User: The target is phosphoenolpyruvate--glycerone phosphotransferase from Bacillota, possibly just one domain of it: MGFQLSSKDYAEYIKLAAAKIHENGDYVTALDSATGDGDHWSNINMGFEKLVEAIPELEAMNLFDEFKKIGMIMMSVIGGSSGVLYGSAYIGAAKVLKNRDIIENQDMCNILEAMLEAIMARGNAQPGFKTMIDSLHPAVECYKDCIAKGLSEKKTLSLVKSAAVDGAQSTAAMEAVRGRACYQSNKGIGHLDPGAVTMSYQIETLMDYIAARL

The starting nanobody, numbered sequentially rather than by an antibody scheme, is: QVQLVESGGGLVQAGGSLRLSCAASRRTFRTYAIAWFRQAPGKEREFVAKIFAGGILITYGDSVKGRFTISRDNAEYLVYLQMDSLKPEDTAVYYCAASKGYTFDDSEGVYDYWGQGTQVTVSS

The two are predicted to dock like this:
């Protein structure tokens, strides 16, 4: 059968995502300083540190309550617009998980899609605006296409990971529509969006975590 | 309007190599995936390779996997198809095409823009 993730499994992933973000602080801050305020990494890292502290509680919850709690923590702790966007993403995704004890392949696709929809609605943003959406949207499109084509879960996870990273990389060629970068003369062209990069870290870590458990 | 222009075609002996180039407008190169297709006489167009906007996600048709390599040069707005170990069966007109989105649908209808093609002839 395919992969199955419990609330405990998702909490384990959170620990790995937090480590990935923590380890890349200098790089993300350098990206952010080129086009932004230089505080994106510290804001997101603080949120993930709080999530790690909450793991004993999170892993004891059902999936619906776990995702709601993650969203509430991120909304309250992460500064700037990222807190509201990540909070909205997880609260929106929790709806997918009502009355579910495990996450399977189709559930994971639906979770990521719900996160995307929530971020787009809350941030009033679209693909191509040079934001975190530019990593998540490719991942969601790719996931839906892989499921529609009946690809194996192993292949699907690999392609979704690559799509998230490809999307984040493509932000270097985009003009910013939001944030400080949109006031630069070049609108941020030539620079990666730090929000897309940190989103790609989360998606990459999640896909790798699931793939290791197949 | 988006404009795609192929170059680098020609005559080569079996076992040889060629490198095709696809020159795209700045807007197309930034946000579009670029693919290569080919059409041999009397046959339908066949998907060859695709490289997505970030240069990370790449797919190949089964008949060319391991022999062809697609790459992109964002500074020059070019996409290349390096064709190695060429066979007479690779003889075709090669087209570059552009599409939006992250899909592995290789049908012609998915692609918004097409070049005029460049001839590759592989002699035995």
């Amino acid at each position: 059968m395919g992969f199955q993730l419990s609330s405990k499994d998702y909490a384990e992933y959170i620990k790995l995502a937090a480590a990935k973000i923590h380890e890349n602080g200098d790089y993300v801050t350098a990206l952010d300083s080129a086009t932004g305020d230089g505080d994106h990494w510290s804001n997101i890292n603080m949120g993930f540190e709080k999530l790690v502290e909450a793991i004993p509680e999170l892993e004891a919850m059902n999936l619906f309550d776990e995702f709601k709690k993650i969203g509430m923590i991120m909304m309250s702790v992460i500064g700037g617009s990222s807190g509201v966007l990540y909070g909205s993403a997880y609260i929106g995704a929790a709806k997918v998980l009502k009355n579910r004890d495990i996450i399977e392949n189709q559930d994971m696709c639906n979770i990521l899609e719900a996160m995307l929809e929530a971020i787009m609605a809350r941030g009033n943003a679209q693909p191509g605006f040079k934001t975190m959406i530019d990593s998540l949207h490719p991942a969601v499109e790719c996931y839906k296409d892989c499921i529609a084509k009946g690809l194996s879960e192993k292949k699907t996870l690999s392609l979704v990971k690559s799509a998230a990273v490809d999307g984040a990389q493509s932000t270097a060629a985009m003009e910013a529509v939001r944030g400080r970068a949109c006031y630069q003369s070049n609108k941020g062209i030539g620079h990666l969006d730090p929000g897309a990069v940190t989103m790609s870290y989360q998606i990459e870590t999640l896909m790798d975590y699931i793939a290791a458990r197949l | 309007q988006v404009q795609l222009v192929e170059s680098g075609g020609g005559l080569v002996q079996a076992g040889g190599s060629l490198r095709l180039s696809c020159a795209a407008s700045r807007r197309t190169f930034r946000t579009y995936a670029i693919a290569w297709f080919r059409q041999a006489p009397g046959k339908e167009r066949e998907f060859v390779a695709k490289i997505f906007a970030g240069g990370i996600l790449i797919t190949y048709g089964d008949s060319v996997k391991g022999r062809f390599t697609i790459s992109r040069d964002n500074a020059e707005y070019l996409v290349y198809l390096q064709m190695d170990s060429l066979k007479p069966e690779d003889t075709a007109v090669y087209y570059c095409a552009a599409s939006k989105g992250y899909t592995f649908d290789d049908s012609e209808g998915v692609y918004d823009y097409w070049g005029q093609g460049t001839q590759v002839t592989v002699s035995s």

Expert: The structures and binding outcomes here are all predictions, with no affinity measurements behind them.

User: What does F52S/F104N do to the nanobody?

Expert: It is predicted to bind far worse, and the model finds no reliable placement for it. In the parent, F104 of CDR3 lies against the target's C142, C146 and L159, while F52 of CDR2 only grazes target D166. A polar asparagine probably suits that nonpolar patch poorly, although removing the F52 ring could also unsettle CDR2.

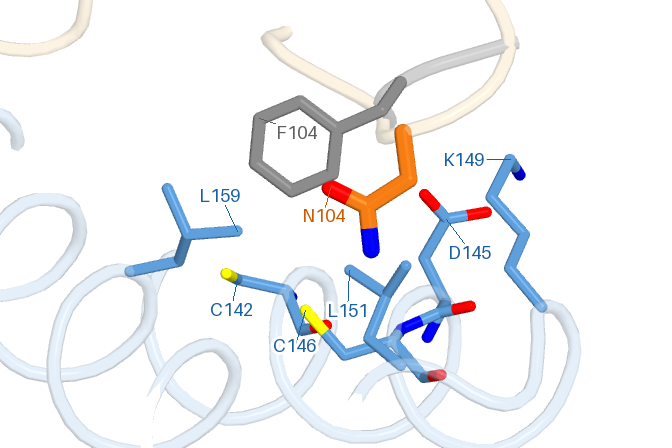
F104N is overlaid on the parent's pose near target C142, C146 and L159, with the old side chain gray, the new one orange and target residues blue. Only one of the repeated predictions is pictured each time, with dashes for its possible hydrogen bonds; the text goes by what most predictions agree on, which may be fewer bonds.

User: How about R30I/F52Y/G54L?

Expert: The modelled interface deteriorates sharply. The parent's G54 hydrogen-bonds through its backbone to target D166, and R30 in CDR1 rests on target A173. The mutant docks differently: L54 meets target E113, A114 and E117, Y52 also touches E117, and I30 has no lasting contact. Leucine may be too large for the original site, but these three changes cannot be separated.

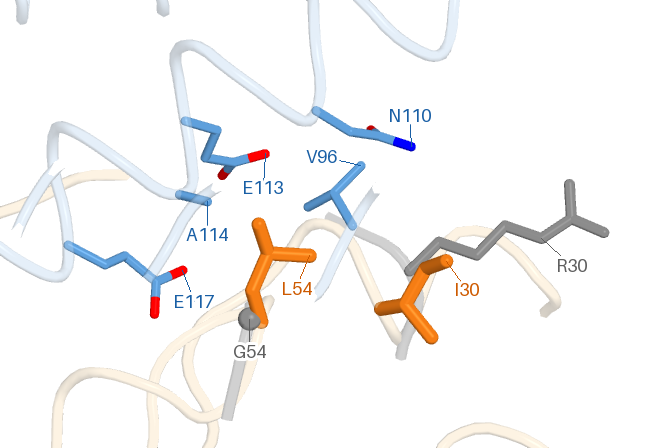
G54L and R30I are shown with the parent overlaid on the mutant's pose, near target E113, A114 and E117.

User: And Y102R by itself?

Expert: This change is predicted to be strongly deleterious. Y102 in CDR3 contacts the target's P138, A163 and D166, hydrogen-bonds to D166, and uses its backbone to bond to E141. Arginine keeps only P138 and forms a salt bridge with target D134, while the binder's F104 gains a backbone bond to target K149. Even among acidic neighbours, a positive charge apparently cannot replace the fit of the tyrosine ring and hydroxyl.

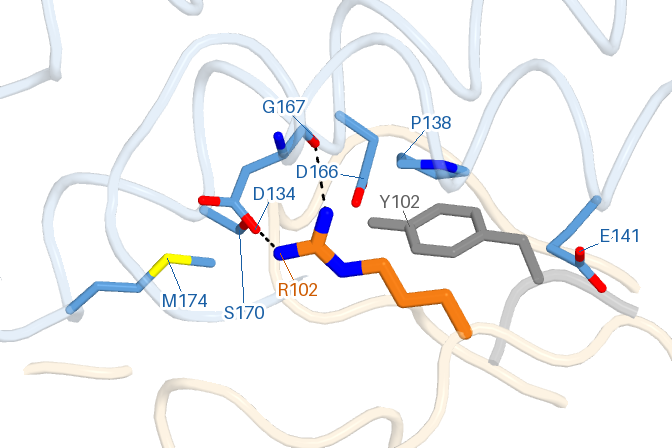
Y102R is shown with target D134, P138, E141 and D166.

User: What happens with G54A?

Expert: It is predicted to strengthen binding, so this mutant becomes the parent. Alanine keeps the backbone bond to D166 and adds packing against the target's D166, Q169 and S170. Elsewhere in the binder, A53 gains a backbone bond to D166, Y102 bonds to the backbone of target C142, and T103 settles against target D145. The methyl group probably fills a small gap and may steady the loop.

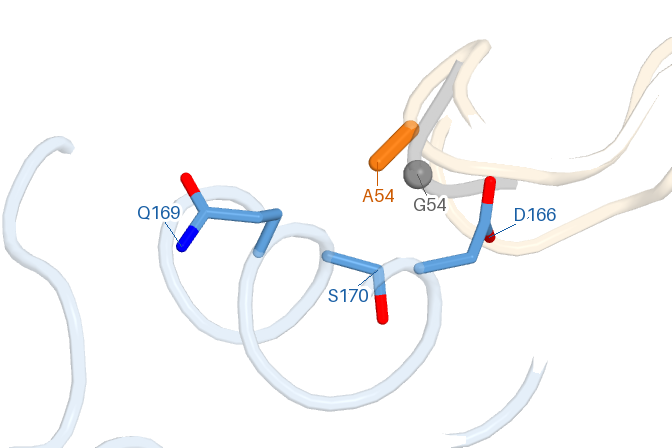
G54A is shown beside target D166, Q169 and S170.

User: What does I34M/A53L/I56V do on that background?

Expert: The modelled interface improves, and all three changes carry forward. In CDR2, L53 retains the backbone bond to D166 and now reaches target S170. V56 stays on target V165 and D166 but exchanges Q169 for S162, and the binder's L57 gains target L159. Position 34 in CDR1 has no stable target contact before or after.

The binder's Y102 also shifts, giving up E141, C142 and A163 for hydrogen bonds to the backbone of target D166 and G167. A closer CDR2 fit is a plausible reason, though no single change can take the credit.

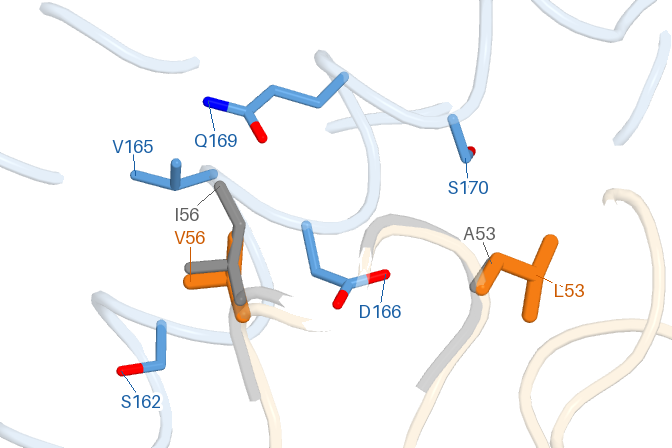
I56V and A53L are shown with target S162, V165, D166, Q169 and S170.

User: How does L53F/D106G fare?

Expert: Predicted binding is much weaker, with no dependable docked structure. The parent's L53 sits against target S170 with its backbone bonded to D166, while D106 in CDR3 only brushes target K149. A rigid ring might crowd the CDR2 contact, or glycine might loosen CDR3 and remove a weak charge attraction.

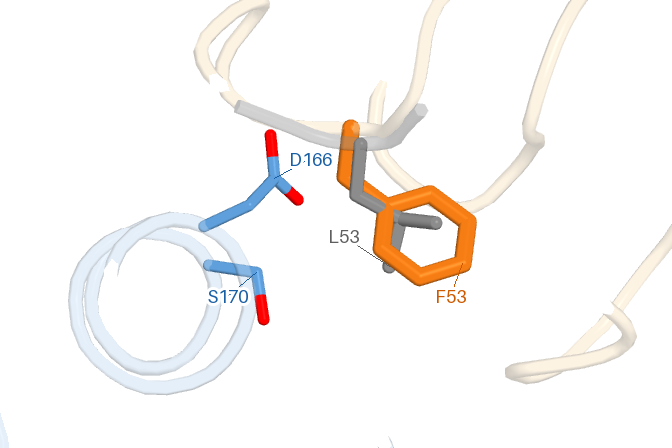
L53F is overlaid on the parent's pose beside target D166 and S170.

User: What about A54L/Y102F/F104T?

Expert: This mutant is predicted to bind far worse, and it adopts another pose. Position 54 leaves target D166 and Q169 for G92, K95, A114 and E117. F102 lies on target E113, L116, E117 and M120, while T104 scarcely reaches M120 and P127. Phenylalanine lacks the hydroxyl that lets Y102 bond near target D166 and S170, and threonine offers less surface than F104 does against E141, C142 and D145. Both mutants with L54 relocate, which suggests crowding without isolating it.

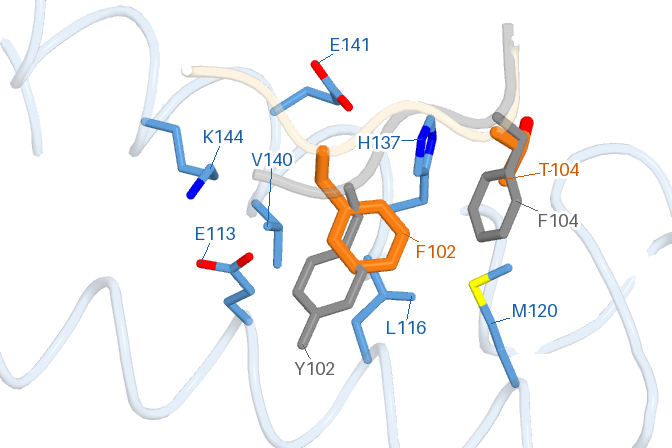
Y102F and F104T are shown with the parent overlaid on the mutant's pose, near target E113, L116, M120 and E141.

User: What is the prediction for F52L/L53I/V56Y?

Expert: It is predicted to weaken binding greatly. L52 and I53 make the same contacts as their predecessors, and Y56 swaps target S162 for Q169. The binder's L57 loses both its packing and its backbone bond with D166, although F104 picks up target P138 and A163. The reshaped CDR2 may sit less well around D166, but these modest contact differences do not fully explain so large a drop.

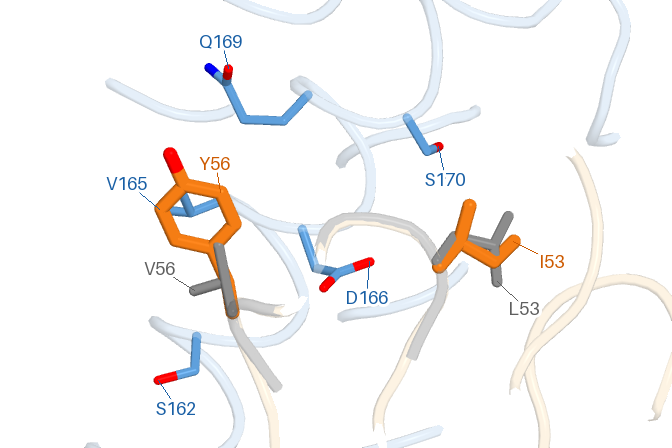
V56Y and L53I are shown with target S162, V165, D166, Q169 and S170.

User: And R30Q/F104I?

Expert: The pair is predicted to be neutral, so the parent stays. Q30 touches target A173 as arginine does. I104 trades target E141 and C142 for C146 and K149, keeping D145 and adding a backbone bond to it. The binder's Y102 gains E141 but loses its bonds to S170 and the D166 backbone, along with its packing on G167. Binder K65 also approaches the like-charged target K155. Gains and losses seem to cancel.

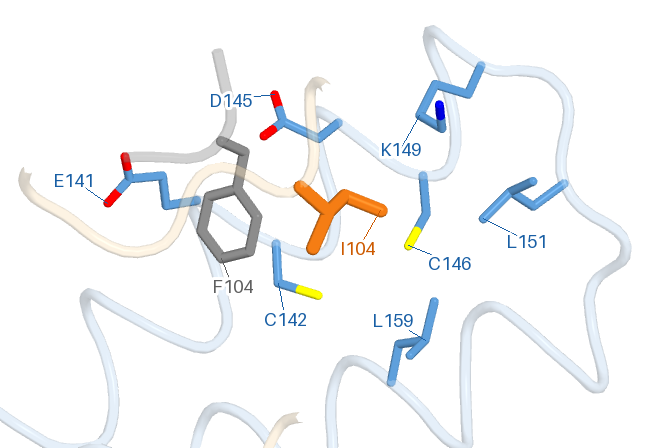
F104I is shown among target E141, C142, D145, C146 and K149.

User: What does F104I do alone?

Expert: Predicted binding is again about level with the parent, and the change is not kept. I104 makes the same new contacts, Y102 suffers the same losses, and binder T103 adds a hydrogen bond to target D145. A sizeable aliphatic side chain can evidently stand in for the ring here. The comparison also suggests that R30Q matters little.

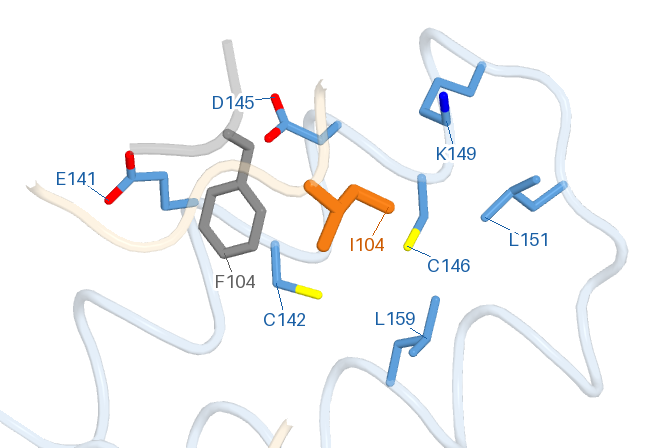
F104I on its own is shown with target C142, D145, C146 and K149.

User: How does the model treat A54R?

Expert: It predicts a severely deleterious change and cannot dock the mutant with any certainty. A54 nestles against target D166 and Q169, with its backbone bonded to D166. Arginine could in principle pair with that aspartate, but there is probably no room for it. That reading fits the gain with alanine and the displacement of both leucine mutants.

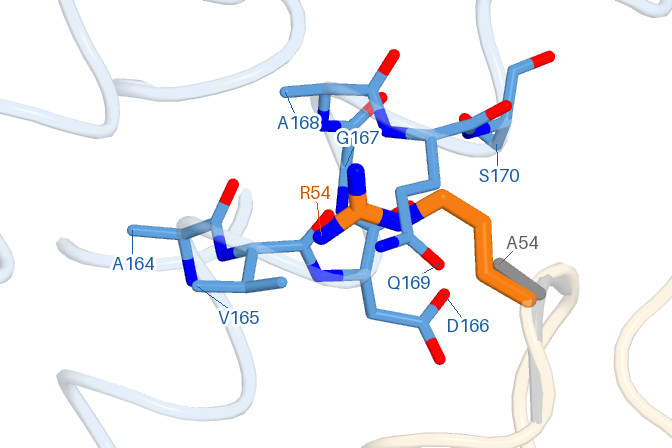
A54R is overlaid on the parent's pose near target D166, Q169 and S170.

User: What about V56D/L57G/F104Y?

Expert: The modelled interface deteriorates badly, leaving no trustworthy pose. In the parent, V56 and L57 together cover the target's L159, S162, A163, V165 and D166. Aspartate would bring a negative charge next to D166, and glycine would remove the leucine's packing. Tyrosine adds a hydroxyl to the ring that lies on target C142. Any of these could contribute.

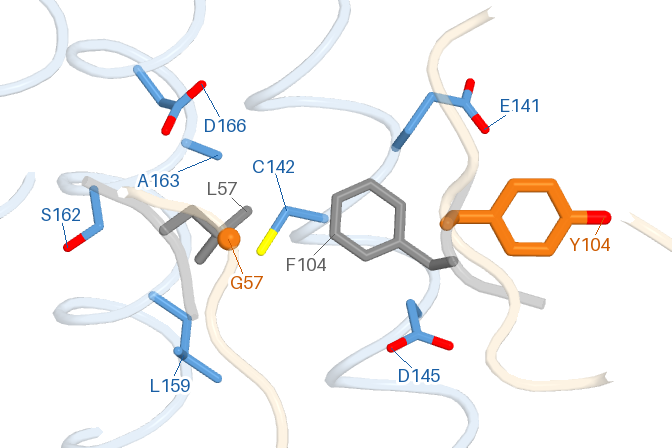
F104Y and L57G are overlaid on the parent's pose near target C142, D145, L159, A163 and D166.

User: What comes of R30G/S99V?

Expert: This mutant is predicted to bind better and becomes the parent. G30 only skims target A173, where arginine rests against it, and position 99 in CDR3 has no persistent target contact as either serine or valine. The contacts do not explain the gain. An effect on loop shape is possible, from either change or both.

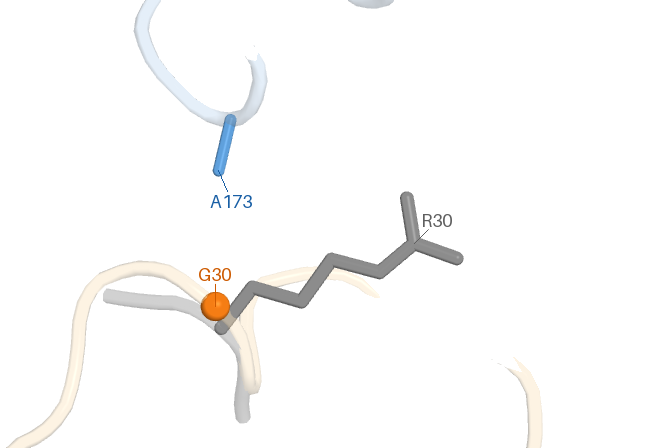
R30G is shown beside target A173.

User: And V56N/L57K/Y102N?

Expert: A large loss of binding is predicted, and no convincing complex emerges. Polar and charged side chains replace the two nonpolar CDR2 residues covering target L159, A163 and V165. Asparagine at 102 is also probably too short to span target P138, D166, G167 and S170 as tyrosine does. Both loops are altered at once, so the blame cannot be divided.

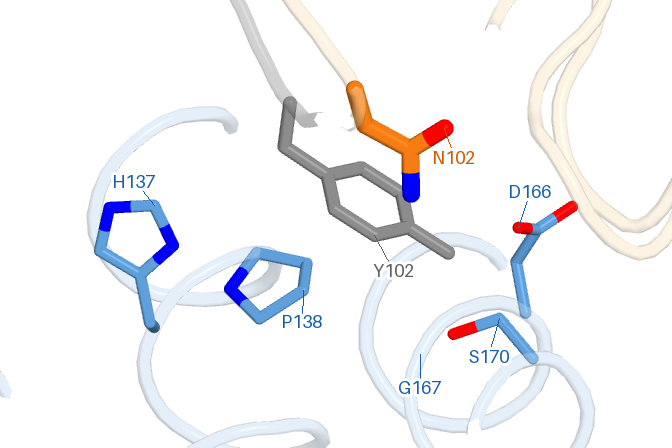
Y102N is overlaid on the parent's pose near target P138, D166, G167 and S170.

User: What does V56I/T103S do?

Expert: It is predicted to leave binding essentially unchanged, and the parent is retained. I56 keeps valine's contacts with target S162, V165 and D166 and adds Q169. Neither threonine nor serine at 103 holds a consistent target contact. Position 56 seems to accept either branched hydrophobic residue.

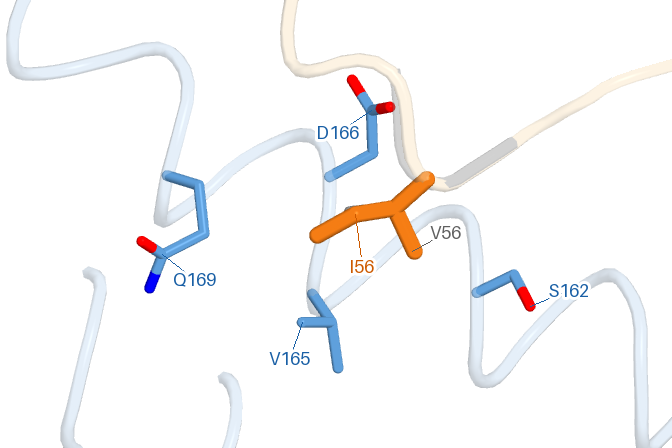
V56I is shown with target S162, V165, D166 and Q169.

User: How about L57F?

Expert: It is predicted to bind worse, so leucine stays. F57 preserves the contacts with target L159, S162, A163 and D166, including the backbone bond, and also reaches C142. However, the binder's V56 loses target S162. The larger ring may nudge its neighbour out of place, outweighing the added contact.

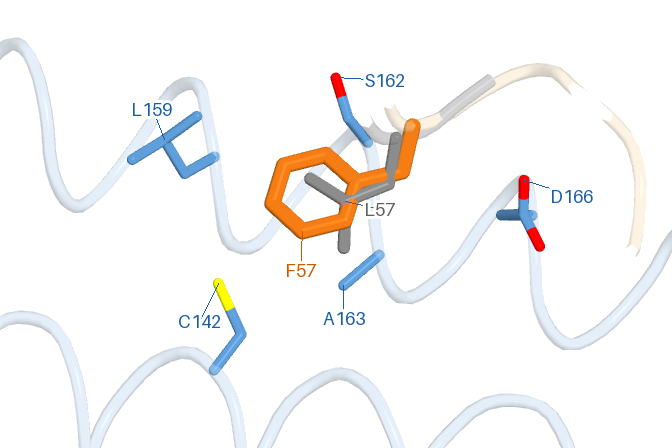
L57F is shown with target C142, L159, S162, A163 and D166.

User: Which design comes out best overall?

Expert: The design carrying R30G/I34M/A53L/G54A/I56V/S99V is predicted to bind far better than the starting nanobody, and its interface is modelled with confidence.

Its sequence is: QVQLVESGGGLVQAGGSLRLSCAASRRTFGTYAMAWFRQAPGKEREFVAKIFLAGVLITYGDSVKGRFTISRDNAEYLVYLQMDSLKPEDTAVYYCAAVKGYTFDDSEGVYDYWGQGTQVTVSS

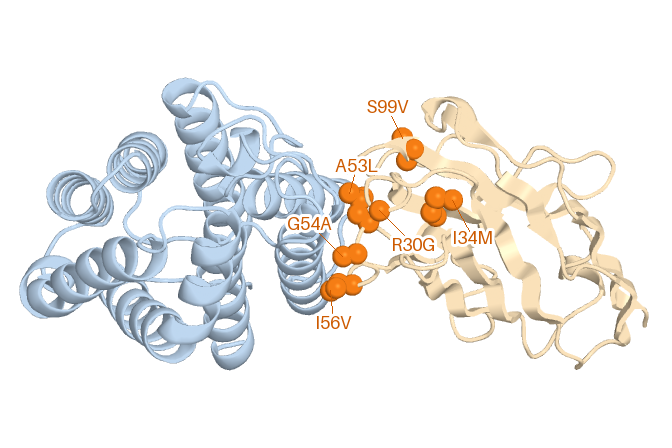
The whole final complex is shown with the target pale blue, the binder pale orange and side chains that differ from the start as orange spheres.

User: What does this target want from a binder?

Expert: The predictions favor a close fit to a helical surface centred on target D166, which hydrogen-bonds to the backbone of binder residues 53 through 57. Along that CDR2 stretch, they favor leucine at 53 against target S170, a small alanine at 54, valine or isoleucine at 56 against V165, and leucine at 57 over L159 and A163. G55 is never varied.

In CDR3, they favor tyrosine at 102, whose ring and hydroxyl suit the space between target P138, D166, G167 and S170. Position 104 takes a large hydrophobic residue, phenylalanine or isoleucine, near target D145. CDR1 contributes a small contact between T31 and target A173.

The clearest things to avoid are arginine at 54 or 102, despite the nearby acids, and phenylalanine at 57. Leucine at 54, aromatics at 53 or 56, and polar replacements at 56, 57 or 104 also look unfavorable in the predictions, though each appears only alongside other changes.